# Recognizing the helical face of a Sel1 repeat protein

This gammaproteobacterial Sel1 repeat family protein poses a problem of mixed chemistry. Its helices and loops place aromatic and methionine side chains among amides, hydroxyls and charges, so a binder must cover oily surface without stranding polar groups. Here the binder is a nanobody. All structures and binding effects are computed, not measured.

Target: MSAADEMTLRSGVNAFESKQFATAMQLLSPLAEQGNAEAQYRVAIMHQNGLIGSADLQRAATMMQRAADQNHPLAQHGIGFMYMEGEGVRQDITQAIEWFEKAATQGLTGSLTTLGMIYQEGKGVPIDEAKAKAYYQQAGFEM

Starting nanobody: QVQLQESGGGLVQAGGSLRLSCAASGNRYGLYEIGWYRQAPGKEREFVAAIYAPGLTKYADSVKGRFTISRDNAKNTVYLQMNSLKPEDTAVYYCASLASFYWGQGTQVTVSS

Modelled complex:
């Protein structure tokens, strides 16, 4: 990634975190199209939540998936959530679990607790209290 | 459009209490993972507390025993009950959707000595 692209990424991320979403999209969208995973993730969030206008869940899922394929941990959690809820993709709990597990191997507490909830409540799978407890323990909770 | 709105900040004497609220509008998946962070002038934003599915909580060491995070799913709201407040708790407090990495506008908490 060039020095100019690094500066553009930093500016786009700063704009995003300052809630200047139109500016963030202008700066991040070209980097996302070029394959930058962080830019893809933040573009996905802006489409998912309608931060620059109406939500575009299909575009959000496309960008979230691209970032997740590059092992971006929050994007792996994000695409897992989108499969679990059927947002921008057809609902698929098997895919959701697979993506949450990938994010979980990277230490995301939220992915572990979500996996625990899936098995504790039997969300598209049979209830499995032992598996739920194992996920919660891996997240650092006494279950 | 998803929005997080903090409220409940204010000025309080040391030893006092405040309850902050984080109301989520626009979508329900902001309820799975909400965190509270704070930022004092000239300092980095720091973690305060988080609530995860299915209601599991974590706290920064500096607030354990004094602060309690809770969630009311019917009201789409997460609360931060802050007791035994100290001047070092003075900061702008932000709630955030941890899964979507975005923040509310913040609410000022000022603890006088």
């Amino acid at each position: 990634m060039s020095a100019a692209d690094e500066m553009t990424l930093r500016s786009g991320v700063n704009a995003f975190e300052s809630k200047q979403f139109a500016t963030a999209m202008q700066l991040l969208s070209p980097l996302a199209e070029q394959g930058n995973a962080e830019a893809q993730y933040r573009v996905a969030i802006m489409h998912q939540n309608g931060l620059i206008g109406s939500a575009d869940l299909q575009r959000a899922a496309t960008m979230m998936q691209r970032a997740a394929d590059q092992n971006h941990p929050l994007a792996q959690h994000g695409i897992g959530f989108m499969y679990m809820e059927g947002e921008g993709v057809r609902q698929d709990i098997t895919q959701a679990i697979e993506w949450f597990e990938k994010a979980a191997t990277q230490g995301l507490t939220g992915s572990l607790t979500t996996l625990g909830m899936i098995y504790q409540e039997g969300k598209g799978v049979p209830i499995d209290e032992a598996k739920a407890k194992a996920y919660y323990q891996q997240a650092g909770f006494e279950m | 459009q998803v929005q997080l709105q903090e409220s409940g900040g204010g000025l309080v004497q040391a030893g006092g209490s405040l309850r902050l609220s984080c109301a989520a509008s626009g979508n329900r998946y902001g309820l799975y993972e909400i965190g509270w962070y704070r930022q004092a002038p000239g300092k980095e934003r720091e973690f305060v507390a988080a609530i995860y599915a299915p209601g599991l909580t974590k706290y920064a060491d500096s607030v354990k025993g004094r602060f309690t995070i809770s969630r009311d799913n019917a009201k789409n709201t997460v609360y931060l009950q802050m007791n035994s407040l100290k001047p070092e708790d003075t900061a702008v407090y932000y709630c955030a959707s941890l899964a979507s990495f975005y923040w509310g506008q913040g609410t000022q908490v000022t603890v006088s000595s």

Numbering runs sequentially along each chain, not by an antibody scheme. Every change is made in the nanobody, on the current lead, which is initially the starting design.

## 1. E33L/K58H/F101W

E33 in CDR1 hydrogen-bonds to target H77, K58 in CDR2 bonds to the backbone of target A139, and F101 in CDR3 lies against target Y41 and R42. With these changes, the target is predicted to be held far more weakly. No reliable pose emerges. Lost hydrogen bonds or crowding by tryptophan could each be responsible.

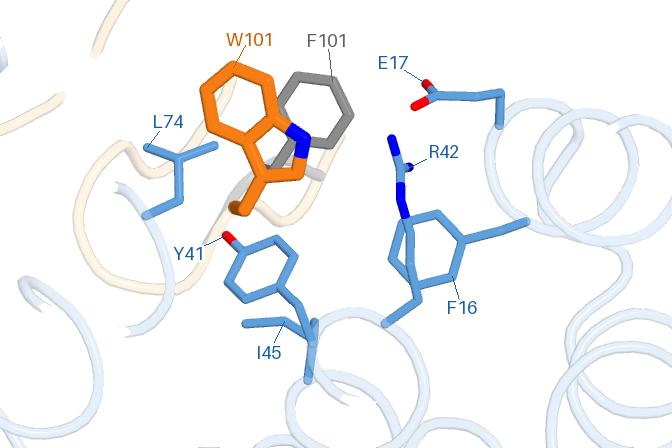
F101W near target Y41, R42 and I45, with the old side chain gray, the new one orange and target residues blue. In every panel, a dashed line is a polar contact in that particular model; only those that persist from model to model count as bonds in the text.

## 2. R28K/Y29W/Y32H

In CDR1, R28 grazes target E85, Y29 touches target Q48, N49, F81 and E87, and Y32 rests on F81. Predicted binding stays about level, and the lead is unchanged. K28 and H32 both meet target F81, while W29 finds no lasting partner. The lysine contact may offset that loss.

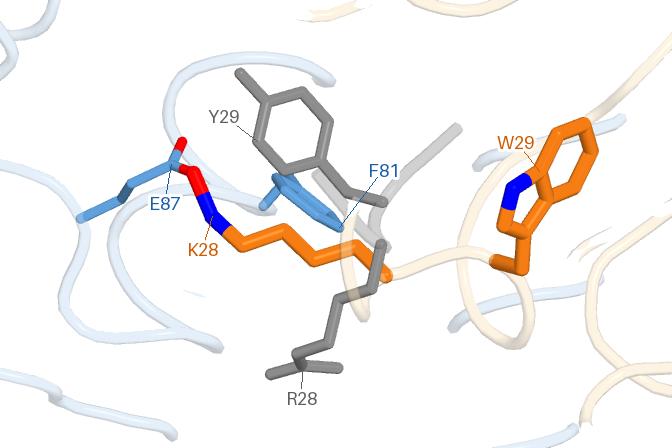
Y29W and R28K near target F81 and E87, with the old binder overlaid on the new pose.

## 3. E33F/L98F/Y102W

E33 bonds to target H77. In CDR3, L98 brushes target L74 and Y102 has no regular contact. This mutant hurts predicted binding severely. F33 touches target G110, F98 meets H77, and W102 reaches N49 and L51. The hydrogen bonds from E33 and framework V2 disappear, suggesting that added aromatic surface cannot repay them.

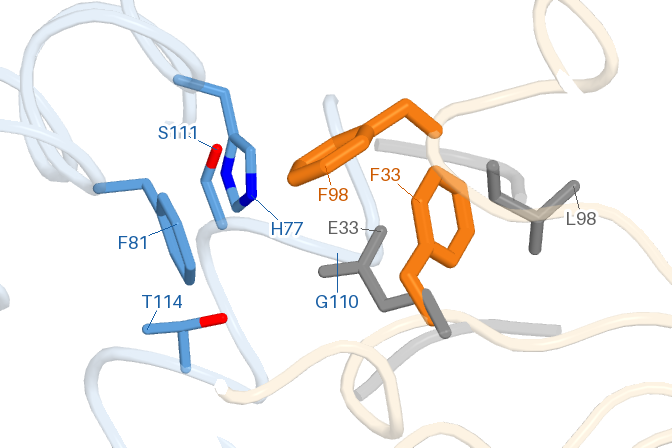
E33F and L98F near target H77, F81 and G110.

## 4. N27H/Y32F/Y52K

N27 in CDR1 hydrogen-bonds to target N49, Y32 touches target F81, and Y52 in CDR2 covers target T109, G110 and T113. Relative to the current lead, the mutant is expected to bind far worse. Its placement is uncertain. Lysine may substitute poorly for a flat ring over glycine, but its effect is not isolated.

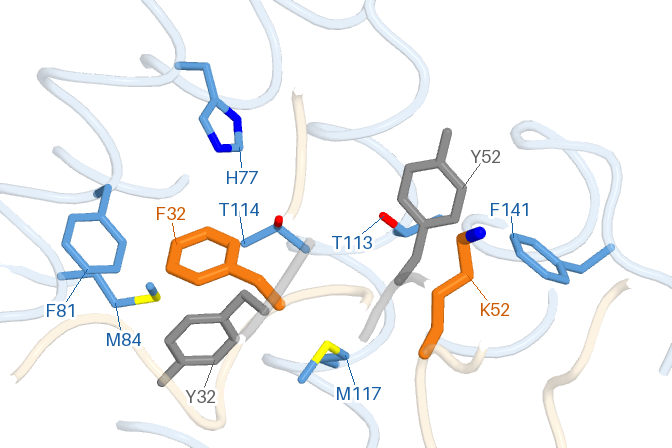
Y52K and Y32F near target F81, T113 and M117.

## 5. Y32F

This change removes only the hydroxyl from the ring resting on target F81. The computed outcome is essentially flat, and the lead keeps tyrosine. F32 retains F81 and adds target M84. The hydroxyl seems dispensable here, which points to the other changes in mutant 4.

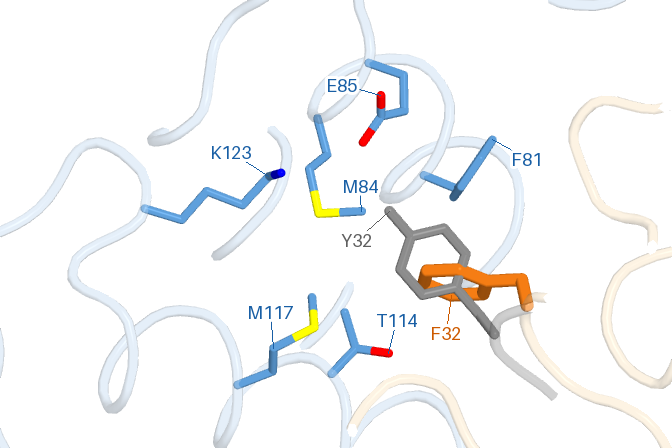
Y32F near target F81, M84 and E85.

## 6. A53L

A53 in CDR2 scarcely reaches target T113 and M117. The mutant's estimated affinity exceeds that of the current lead, which it replaces. L53 nestles against target F81 and M117, and its backbone hydrogen-bonds to T113. Leucine probably fills a hydrophobic space that alanine leaves open.

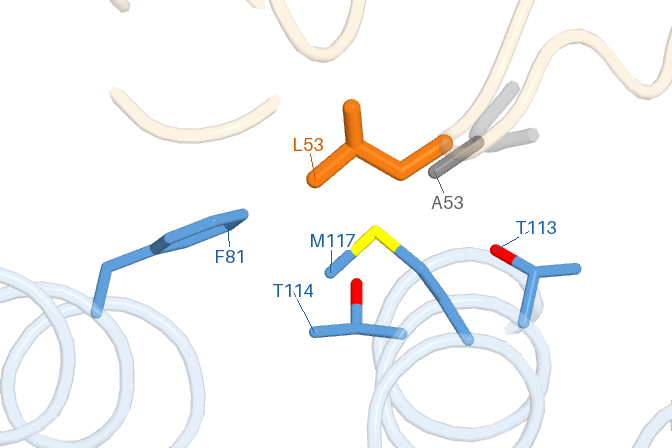
A53L near target F81, T113 and M117.

## 7. E33L

In the new lead, E33 bonds to target H77 and lies against it and F81. With leucine there, the predicted hold is far weaker. No credible pose remains. Leucine offers similar bulk but cannot accept a hydrogen bond, so the carboxylate appears essential. Its loss could also account for mutants 1 and 3.

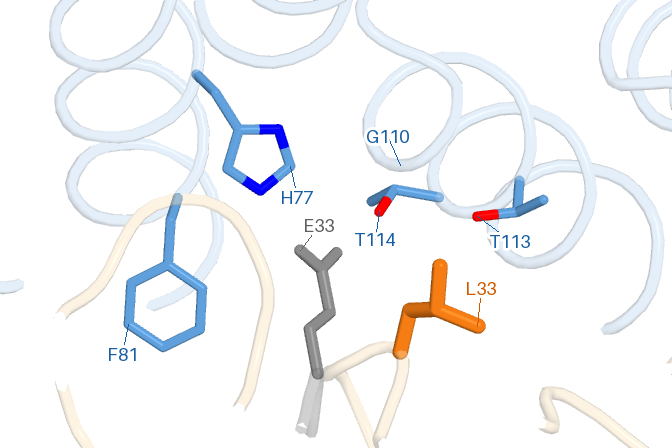
E33L near target H77, F81 and G110.

## 8. N27T/L53G/F101Y

N27 now only skims target E87, L53 contacts target F81 and M117, and F101 meets target Y41 and R42. Predicted binding moves downward. Y101 keeps both partners, T27 has none, and G53 hardly reaches M117. Removing the leucine is the likeliest cause, given mutant 6, although binder V2 also loses its backbone bond to target N49.

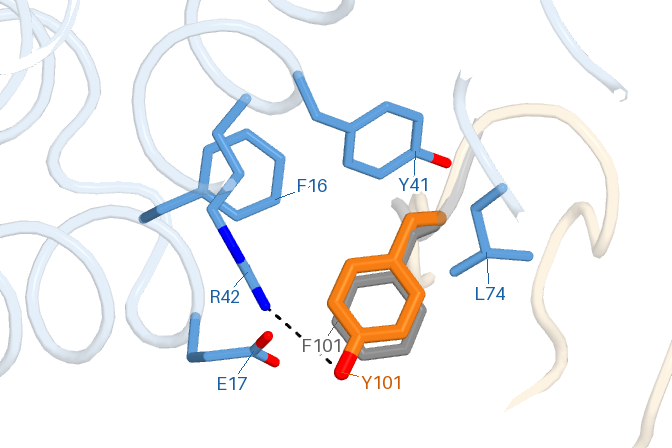
F101Y near target F16, Y41 and R42.

## 9. Y52L/L53H/F101L

Y52 covers target T109, G110 and T113, L53 lies against target F81 and M117, and F101 against target Y41 and R42. Together the changes greatly harm modelled binding. The complex has no dependable arrangement. Two rings are lost and a hydrophobic position turns polar, and any of these might be the cause.

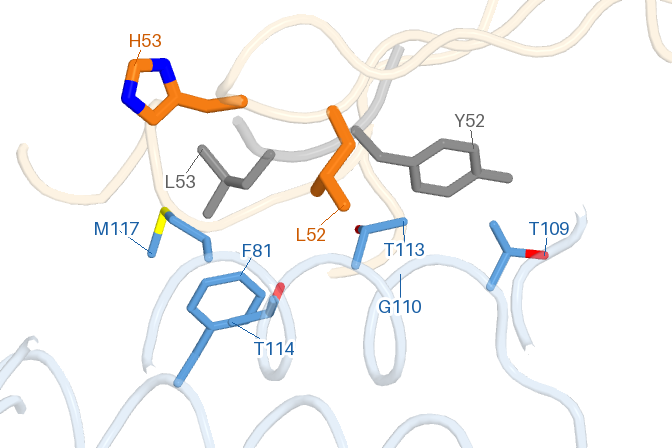
Y52L and L53H near target F81, G110, T113 and M117, with the mutant overlaid on the earlier pose.

## 10. Y32D/Y52F/T57L

Y32 rests on target F81, Y52 spans target T109, G110 and T113, and T57 in CDR2 grazes target F141. The mutant is expected to bind far worse than the current lead. It has no convincing pose. Aspartate beside target F81 and E85 plausibly combines poor packing with charge repulsion, though the other changes may contribute.

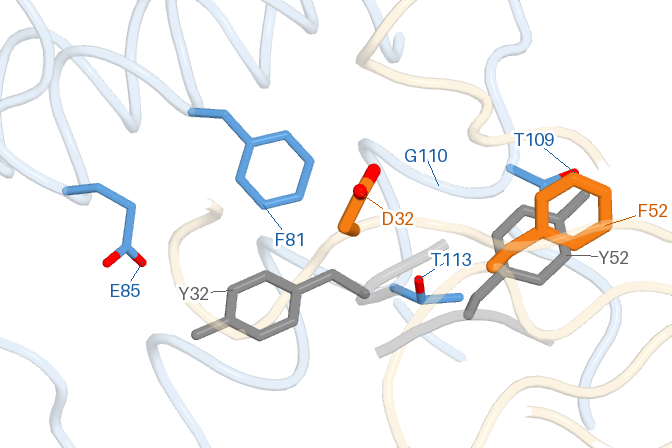
Y52F and Y32D near target F81, E85 and T113, with the mutant overlaid on the earlier pose.

## 11. L53I

L53, which touches target F81 and M117, becomes its isomer. The computed outcome is negative for binding. I53 keeps M117 and the backbone bond to target T113 but loses F81, and binder V2 loses its bond to target N49. Branching nearer the backbone apparently spoils the fit, even at equal size.

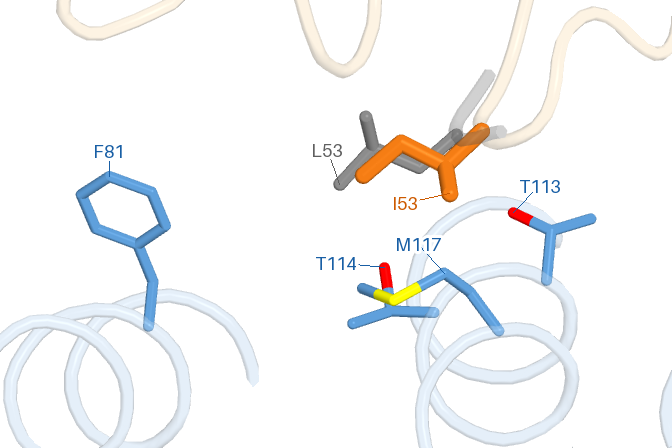
L53I near target F81, T113 and M117.

## 12. A99V

A99 in CDR3 hydrogen-bonds through its backbone to target Y41. The mutant's estimated affinity is higher, and it becomes the current lead. V99 contacts target F81 instead. Its extra methyl groups probably bury more of that ring, outweighing the lost bond.

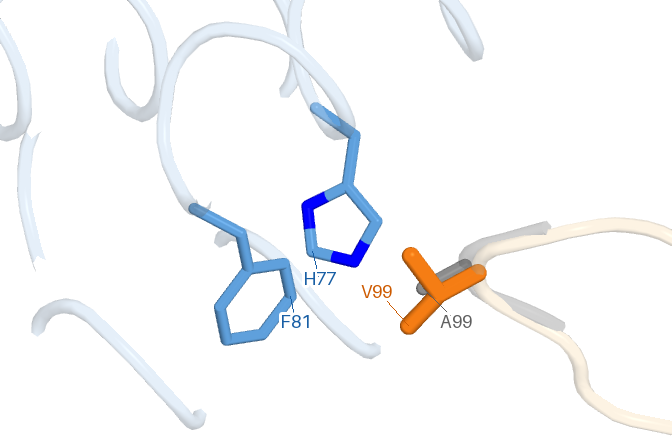
A99V near target H77 and F81.

## 13. Y29L/L53F/P54E

Y29 now bonds to target Q48 and E87, L53 meets target F81 and M117, and P54 in CDR2 touches target M117 and Y136. These changes give a far weaker predicted hold. No pose is well defined. Phenylalanine may overfill the leucine's space, or glutamate may be repelled by target E121; the mutant cannot separate such causes.

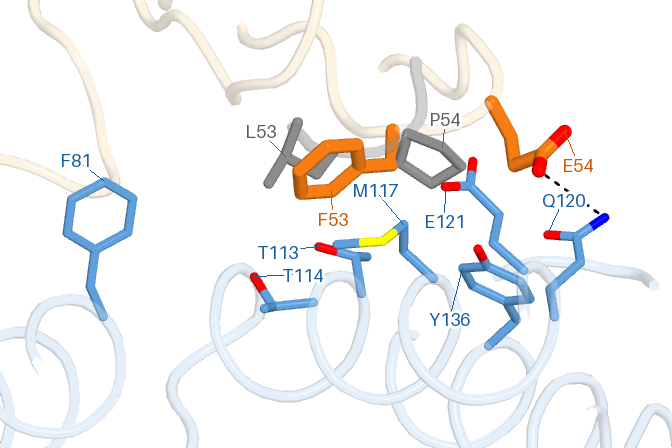
L53F and P54E near target F81, M117, E121 and Y136.

## 14. Y32F/Y52W/P54W

Y32 now bonds to target E85 as well as touching F81. Y52 covers target T109, G110 and T113, and P54 meets target M117 and Y136. Predicted binding falls steeply. The nanobody cannot be placed reliably. Since Y32F was tolerated in an earlier lead, crowding by the tryptophans is plausible, though the lost E85 bond may matter too.

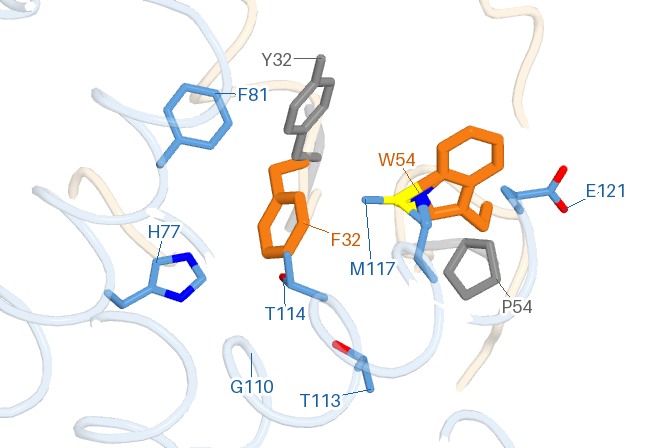
P54W and Y32F near target F81, M117 and E121.

## 15. G30I

G30 in CDR1 has no persistent target contact. The change leaves modelled binding about the same and is not kept. I30 also stays clear of the target, so its hydrophobic surface presumably has nothing to bury.

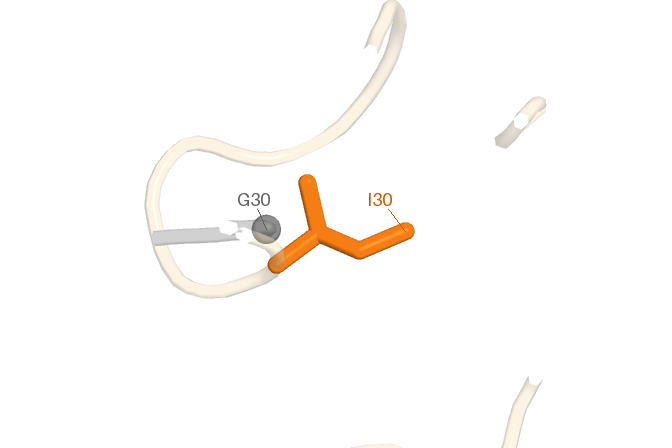
G30I, with no target residue close enough to draw.

## 16. Y29R/G30I/L31T

Y29 hydrogen-bonds to target Q48 and E87, while its CDR1 neighbors G30 and L31 make no regular contact. This mutant is expected to bind better than the current lead and succeeds it. R29 lies along target Q48 and forms a salt bridge with E87, and binder S100 gains a backbone bond to target N49. I30 and T31 remain unengaged. Charge pairing is a reasonable explanation, but Y29R is never tested alone, and the neighbors may reshape the loop.

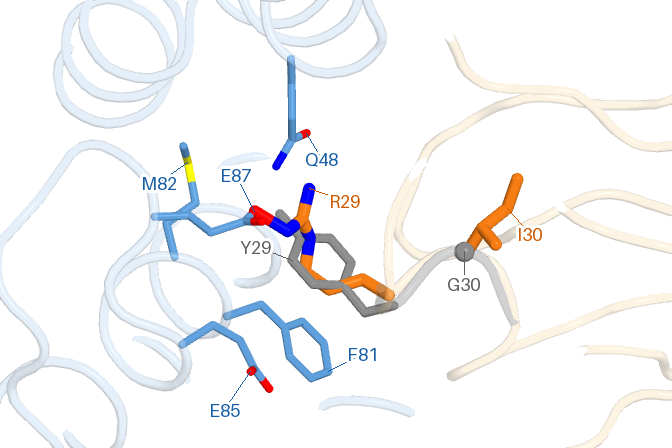
Y29R and G30I near target Q48, E85 and E87.

## What the target favors

The best design carries Y29R/G30I/L31T/A53L/A99V. It is predicted to bind far better than the start, with a confidently modelled interface.

Final nanobody: QVQLQESGGGLVQAGGSLRLSCAASGNRRITYEIGWYRQAPGKEREFVAAIYLPGLTKYADSVKGRFTISRDNAKNTVYLQMNSLKPEDTAVYYCASLVSFYWGQGTQVTVSS

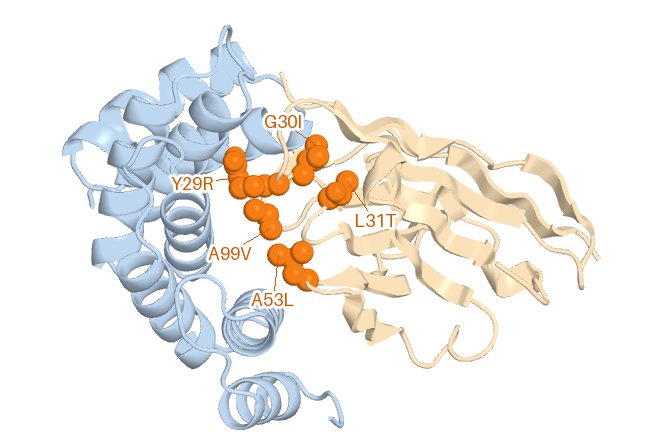
The final complex, with the target pale blue, the binder pale orange and side chains that differ from the start as orange spheres.

The predictions favor well-fitted hydrophobic groups around target F81: leucine at binder position 53, which also reaches target M117, valine at 99 and a ring at 32. Alongside them, they favor glutamate at 33 to pair with target H77. At the acidic edge, binder R28 and R29 form salt bridges with target E85 and E87, although neither is tested alone.

Binder Y52 over target G110, P54 against target M117 and Y136, and F101 by target Y41 and R42 are best retained, with the caveat that their replacements all come with other changes. The final model also keeps backbone bonds from binder V2 and S100 to target N49, and from W103 to target K19.

The predictions discourage nonpolar residues at binder position 33, smaller or β-branched ones at 53, and combinations that put bulk or charge at 52 and 54. Added hydrophobic surface appears useful only where it fits the target and spares the bond to target H77.